The target is a putative ModE-family transcriptional regulator from Desulfonatronovibrionaceae, possibly just one domain of it.

Target sequence: MKSKYDVGLSVWLHTGSETIFCQGRALLLEGIEEHGSLRQAAKSLGMSYRAAWGKLKKTQDILGIDLVVLSGEQPRRYELTSRAREILNAFNSWRNRMKTIAGKEARELQELFKGAGPEK

Starting antibody Fv: VH: QVQLQQSGAELAKPGASVNLSCKASGYDVEYHEMHWVKQRPGQGLEWIGYIDFFMGYTSYNQQFKDKATLTADKSSSTAYMQLSRLTYEDSSVYYCARMYFDDYTTDSYLDVWGTGTTVTVSS VL: DVLMTQIPLSLPVSLGDQASISCRSSQNLVDSKGDNDLEWYLQKPGQSPKLLIYKASNRASGVPDRFSGSGSGTDFTLKISRVEAEDLGVYYCFQDHQDISTFGSGTKLEIK

A model of the two together, with the target as the first chain:
């Protein structure tokens, strides 16, 4: 069964007022892995370089771990640490499970919009 | 006040190496890049490469990848460039310049330049 | 590598003239937010280069409004509406689109 309208979901972990890990940081880590460059990862996400550094460093400081390492010999690349990959995979898995649950639980709301919208 | 202090003039023979330094003050180097630029007498600017102060990520102009080696020490806020296997064509002024990154926007540019270090390669 | 071509290489002017300098990139310099990764620098005799324009059209702090930048993608122009003596020197365009940056060859603005 398909709905005309899809469900979006935002999840994150925090401690007090501090965000520890969120989809934005997951996307940043994926961008670093893809580009090997924090500058290019930030650019691809439309994020300021300083904000990208701040988010990465904040998570590293709160958790007391390294998320990236500079690897190789010309060209050297930023790569994810084993711990960062574990965190990324766990976060993406968690988000995907929650998105599936949110989709199932949203049927009542989707039915209220049935037959509405520009393509009625 | 943001300043870049470059090391003094170098005189070297063909085949030697030199090490240039660029000490930054007045800002947190970890959030910015240091770029290096060559200018031969009477000639234009040539971009050499950059280094970040986080873990020392570097990017080089292809023409300089076998000539220049960039390193950085964030504890002393100093960037370094080694020029190897010097030839007469390496006689130039070498600038360091900070790539500024804005706090809130994606704006970036080379906002502060050192005064340059003259390298003279002579037999 | 991105090639940056500047025209003209030398631009003789009289004080008070309008000056126009062209810069062409071999690659599109538009980033994911729609901004152009192109800058203009001025190097006066005996000095280090100084920023004039960033993101193709934004004047840096302290740059007079007689300087204006325009263009997008691969074609860019720097204009000086009324040349003053302090404007003489060599103008460089600079691309910072990816991990490798490039200066243009330079345009010398000089008195006729």
């Amino acid at each position: 069964m398909k709905s005309k309208y899809d469900v979006g979901l935002s999840v994150w972990l925090h401690t007090g007022s501090e965000t520890i890990f969120c989809q934005g940081r997951a996307l940043l880590l994926e961008g670093i892995e893809e580009h090997g460059s924090l500058r290019q990862a930030a650019k691809s996400l439309g994020m300021s370089y300083r904000a990208a550094w701040g988010k990465l460093k904040k998570t590293q400081d709160i958790l007391g771990i390294d998320l990236v390492v500079l690897s190789g010999e010309q060209p050297r690349r930023y790569e994810l640490t084993s711990r960062a990959r574990e965190i990324l995979n766990a976060f993406n898995s968690w988000r995907n499970r929650m998105k599936t649950i949110a989709g199932k639980e949203a049927r009542e709301l989707q039915e209220l919009f049935k037959g509405a919208g520009p393509e009625k | 006040q943001v300043q870049l202090q470059q090391s003094g003039a170098e005189l070297a023979k063909p085949g030697a190496s030199v090490n240039l330094s660029c000490k930054a003050s007045g800002y947190d180097v970890e959030y910015h890049e240091m770029h290096w630029v060559k200018q031969r007498p009477g000639q234009g600017l040539e971009w050499i490469g950059y280094i970040d102060f986080f873990m020392g990520y570097t990017s080089y102009n292809q023409q300089f990848k076998d000539k220049a080696t960039l390193t950085a020490d964030k504890s002393s806020s100093t960037a370094y460039m080694q020029l190897s296997r010097l030839t007469y064509e390496d006689s130039s002024v070498y600038y360091c310049a900070r790539m500024y990154f804005d706090d809130y926007t994606t704006d970036s540019y080379l906002d502060v330049w050192g005064t340059g270090t003259t390298v003279t390669v002579s037999s | 590598d991105v090639l940056m071509t500047q025209i003209p290489l030398s631009l003789p002017v009289s004080l008070g003239d309008q000056a126009s300098i062209s810069c062409r990139s071999s690659q599109n310099l538009v980033d994911s937010k729609g901004d152009n990764d192109l800058e203009w620098y001025l190097q006066k005799p005996g000095q280090s280069p100084k920023l004039l324009i960033y993101k193709a059209s934004n004047r840096a702090s302290g740059v007079p409004d007689r300087f204006s930048g325009s263009g997008s993608g691969t074609d860019f122009t720097l204009k000086i509406s009324r040349v003053e003596a302090e404007d003489l020197g060599v103008y460089y365009c600079f691309q910072d689109h990816q991990d490798i940056s490039t200066f243009g060859s330079g345009t010398k603005l000089e008195i006729k």

The site spans a helical face, including R39, K43, Y49, R50 and W53, and neighboring strands carrying V68, L70 and Y78. Binder residues are labeled heavy or light and numbered sequentially along each chain; unlabeled residues are the target's. All structures here are modeled, so every binding effect is a prediction rather than a measurement. Each round is compared with the baseline, the best design so far.

## Round 1: heavy 56 and 57

The predicted effect of heavy G56->K with heavy Y57->W, both in CDR-H2, is strongly detrimental. The glycine sat near L70 and Y78, while the tyrosine lay against both and S37. The variant has no reliable pose. Crowding is plausible, but neither substitution can be singled out.

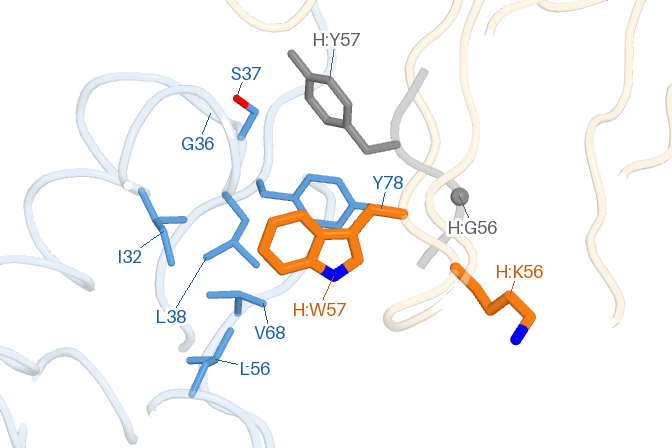
Heavy G56->K and Y57->W near S37, V68 and Y78, with old side chains gray, new ones orange and target residues blue. Only one of the repeated predictions is pictured each time, with dashes for its possible hydrogen bonds; a bond that most other predictions lack is treated as absent in the text.

## Round 2: heavy 50

It would seem that heavy Y50->I, in CDR-H2, leaves predicted affinity about where it was. The ring's contact with R39 goes, as does heavy E33's salt bridge to it. Heavy F101 and heavy S108 now engage that arginine, perhaps compensating. The baseline stands.

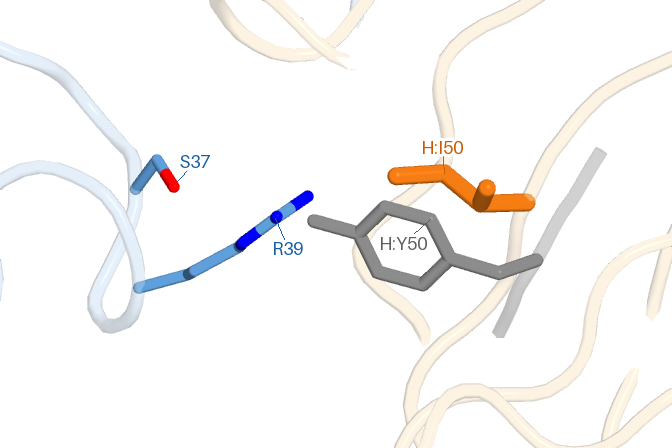
Heavy Y50->I beside S37 and R39.

## Round 3: light 98

Given light Q98->T, in CDR-L3, the model would expect essentially unaltered binding. Glutamine grazes R39, Q40 and K43, and threonine only R39 and Q40, so little seems to depend on this side chain. Glutamine stays.

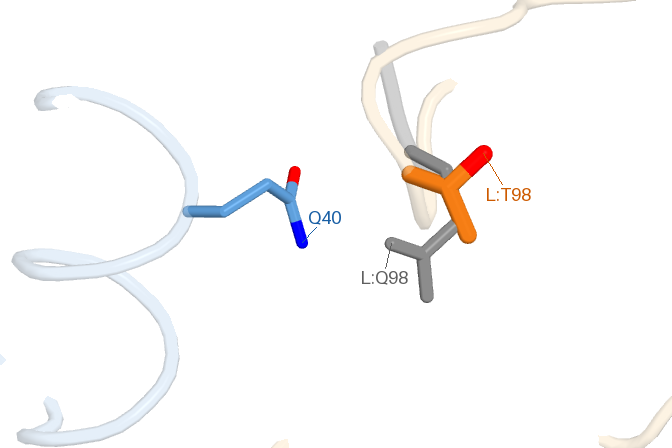
Light Q98->T beside Q40.

## Round 4: heavy 101 and 105

The computed effect of heavy F101->I with heavy T105->H, in CDR-H3, is sharply negative. Phenylalanine rested against Y49, whereas threonine only brushed S48. Losing the ring is the likelier cause, but the variant has no dependable pose and the substitutions are confounded.

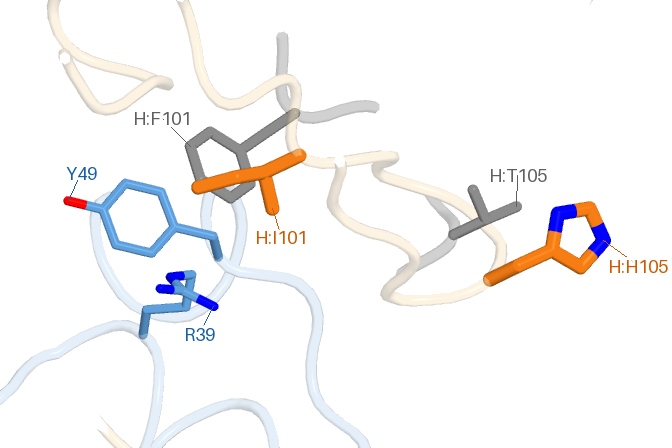
Heavy F101->I and T105->H with R39 and Y49.

## Round 5: heavy 101

Heavy F101->V greatly weakens predicted binding. Again the model cannot place the antibody confidently, this time after a single substitution. Short, branched valine probably cannot cover Y49 as an aromatic ring does. Phenylalanine stays.

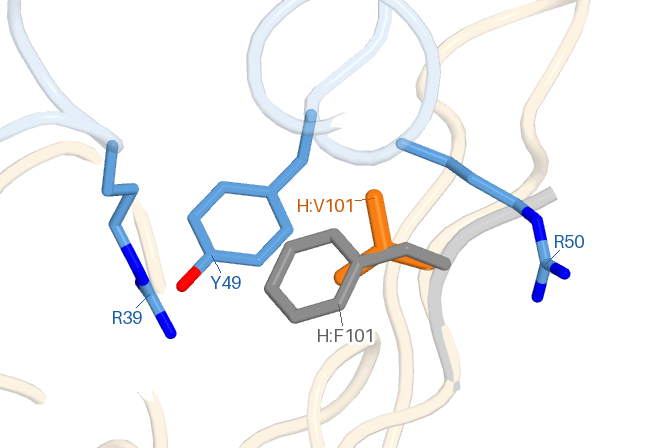
Heavy F101->V, laid onto the earlier design's pose, near R39, Y49 and R50.

## Round 6: heavy 55 and 102

With heavy M55->I in CDR-H2 and heavy D102->G in CDR-H3, predicted binding rises. Isoleucine keeps methionine's contacts with V68, V69, L70 and Y78, though a backbone hydrogen bond to Y78 goes, and heavy F54 now reaches L38. Glycine, like aspartate, only skims S48 and R50. A firmer hydrophobic fit or a freer loop could be responsible; both substitutions enter the baseline together.

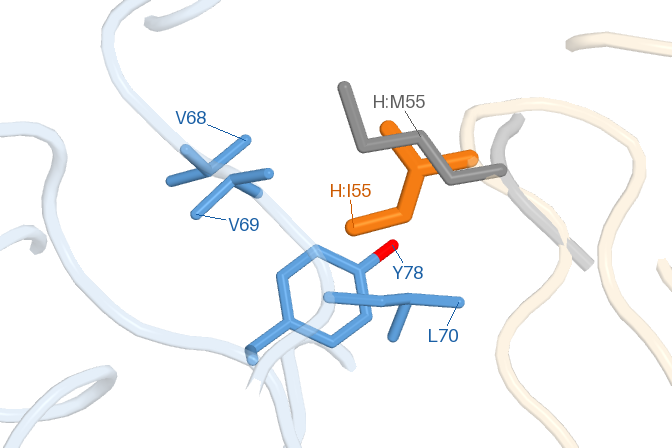
Heavy M55->I against V68, V69, L70 and Y78.

## Round 7: heavy 50

The modeled effect of heavy Y50->D is strongly detrimental. In this baseline tyrosine only grazes S37 and R39. Aspartate forms no salt bridge with R39, and heavy H35 loses its hydrogen bond to that arginine. Since isoleucine was tolerated, the position may need hydrophobic bulk, or may penalize an unpaired charge. Tyrosine stays.

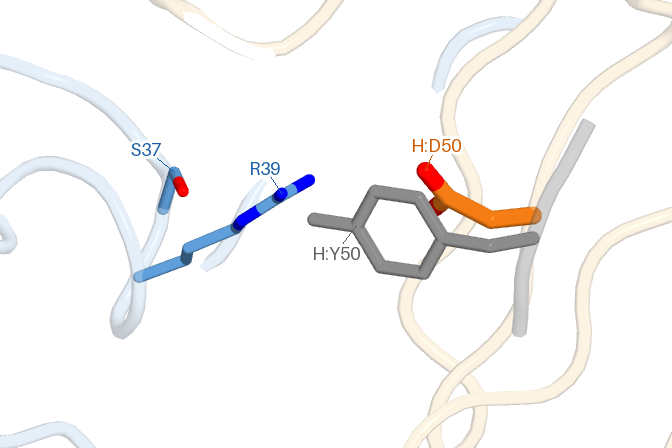
Heavy Y50->D near S37 and R39.

## Round 8: heavy 57

It would seem that heavy Y57->F leaves computed affinity much where it was. Without the hydroxyl, contacts with S37 and R77 disappear, but the ring still meets L70 and Y78, suggesting that these matter more. The baseline keeps tyrosine.

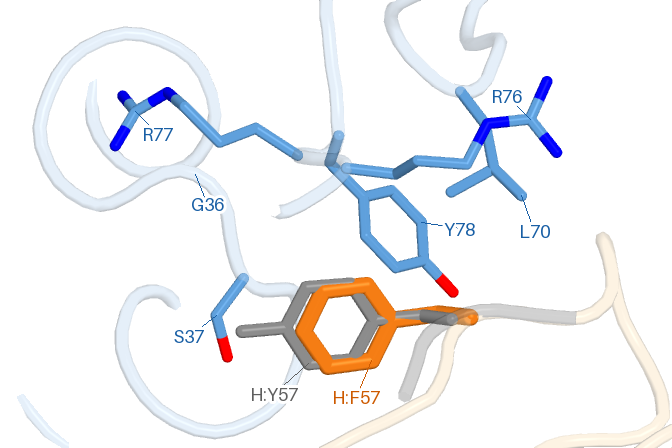
Heavy Y57->F among S37, L70, R77 and Y78.

## Round 9: heavy 103

Given heavy D103->E, in CDR-H3, the model would expect improved binding. Both acids lie along R50 and form a salt bridge with it, so the contacts do not explain the gain. The extra methylene may ease the geometry. Glutamate joins the baseline.

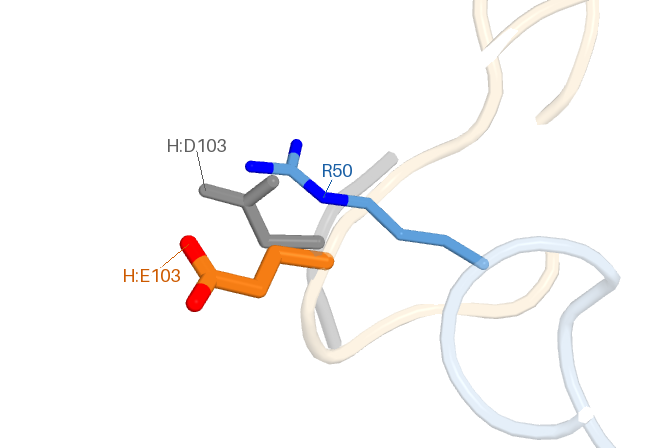
Heavy D103->E beside R50.

## Round 10: heavy 31

The predicted effect of heavy Y31->E, in CDR-H1, is positive. Glutamate preserves tyrosine's contacts with R50 and W53 and adds a salt bridge to R50, probably because it combines an aliphatic stem with a charged tip. Heavy H32 also comes against R50, and heavy F101 gains a backbone hydrogen bond to it. The substitution is carried forward.

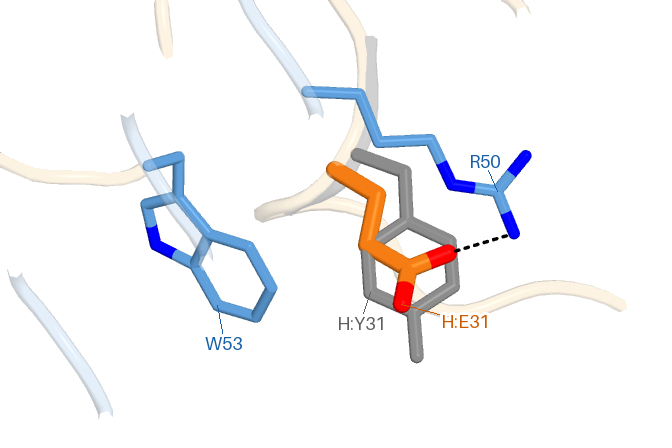
Heavy Y31->E beside R50 and W53.

## Round 11: light 99

Light D99->S, in CDR-L3, has little effect on predicted binding. Aspartate hydrogen-bonds to S37 and leans on Q40, while serine merely brushes Q40. Some other contacts loosen too, though a new hydrogen bond from heavy D52 to Y49 may offset them. Aspartate stays.

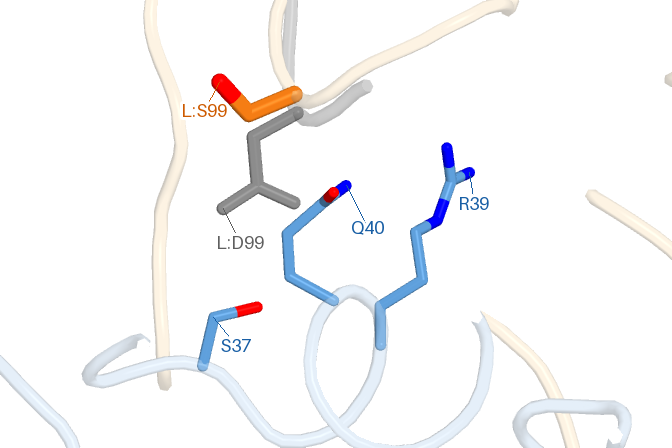
Light D99->S near S37, R39 and Q40.

## Round 12: light 37

With light D37->W in CDR-L1, modeled binding stays about level. The salt bridge to K43 gives way to a ring lying against the lysine, and light S32 loses its hydrogen bond to the K43 backbone. Either packing compensates or these bonds contribute little. The baseline is unchanged.

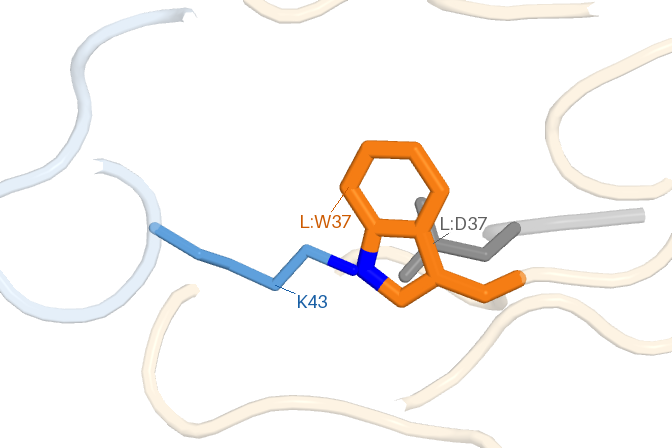
Light D37->W beside K43.

## Round 13: light 37

The computed effect of light D37->S is roughly neutral. Serine hardly reaches K43, offering neither a salt bridge nor much packing. Together with round 12, this suggests that the charge pair is dispensable. Aspartate remains.

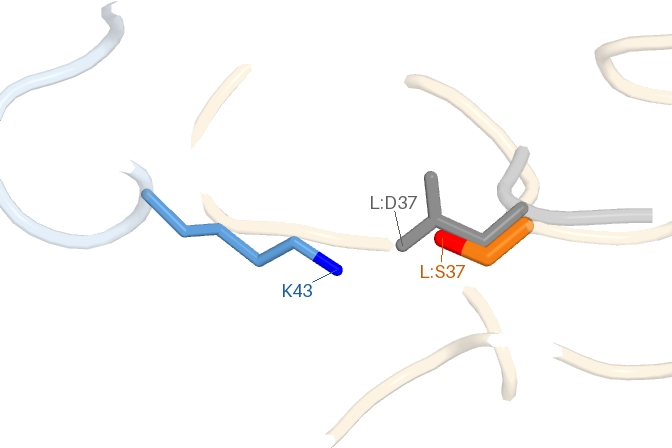
Light D37->S beside K43.

## Round 14: heavy 54

It would seem that heavy F54->K, in CDR-H2, leaves predicted affinity far lower. Phenylalanine nestles among L38, W53, V68 and Y78. Lysine keeps L38 and W53 and hydrogen-bonds to Y49, but loses V68 and Y78. New polar contacts apparently cannot repay swapping a ring for a charge in this hydrophobic pocket. Phenylalanine stays.

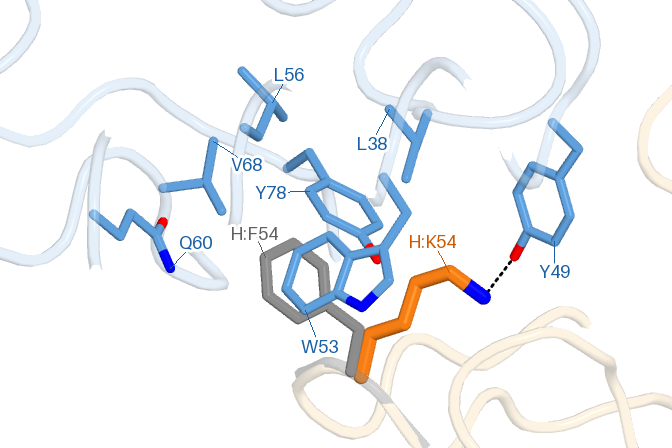
Heavy F54->K among L38, Y49, W53, V68 and Y78.

## Round 15: heavy 103

Given heavy E103->D, the model would expect largely unaltered binding. Aspartate still touches R50 but lacks glutamate's salt bridge. This reverses round 9 without a clear cost, perhaps because heavy E31 now also pairs with R50. Glutamate is retained.

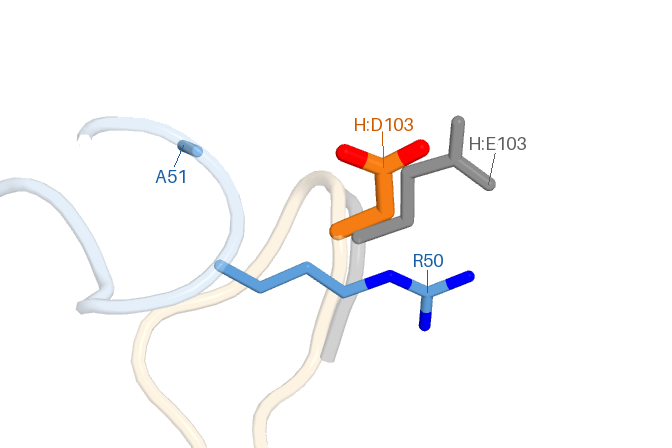
Heavy E103->D near R50 and A51.

## The final design

The best design is that of round 10, carrying heavy Y31->E, M55->I, D102->G and D103->E. It has a confidently modeled interface and is predicted to bind far better than the start.

Final sequence: VH: QVQLQQSGAELAKPGASVNLSCKASGYDVEEHEMHWVKQRPGQGLEWIGYIDFFIGYTSYNQQFKDKATLTADKSSSTAYMQLSRLTYEDSSVYYCARMYFGEYTTDSYLDVWGTGTTVTVSS VL: DVLMTQIPLSLPVSLGDQASISCRSSQNLVDSKGDNDLEWYLQKPGQSPKLLIYKASNRASGVPDRFSGSGSGTDFTLKISRVEAEDLGVYYCFQDHQDISTFGSGTKLEIK

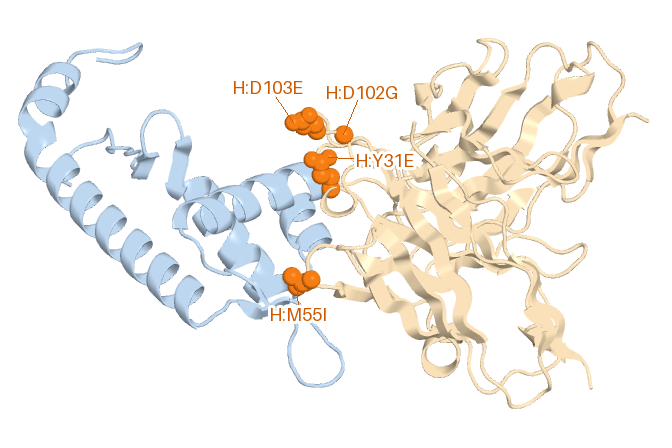
The final complex, with the target pale blue, the binder pale orange and side chains that differ from the start as orange spheres.

## What the target wants

The predictions favor aromatic rings at heavy 54, among L38, W53, V68 and Y78, and at heavy 101, against Y49. Around L70 and Y78, tyrosine or phenylalanine serves at heavy 57. Isoleucine fits at heavy 55, though its gain is inseparable from that of glycine at heavy 102.

They also favor acids around R50: glutamate at heavy 31 and, with that in place, either acid at heavy 103. R39 is held by heavy E33, heavy H35 and light D96, none of them varied here. Light 37, 98 and 99 appear tolerant.

The models argue against lysine at heavy 54, small branched side chains at heavy 101, enlarging heavy 56 and 57 together, and aspartate at heavy 50. On this target an added acid seems to help where it actually pairs with an arginine; sitting near one is not enough.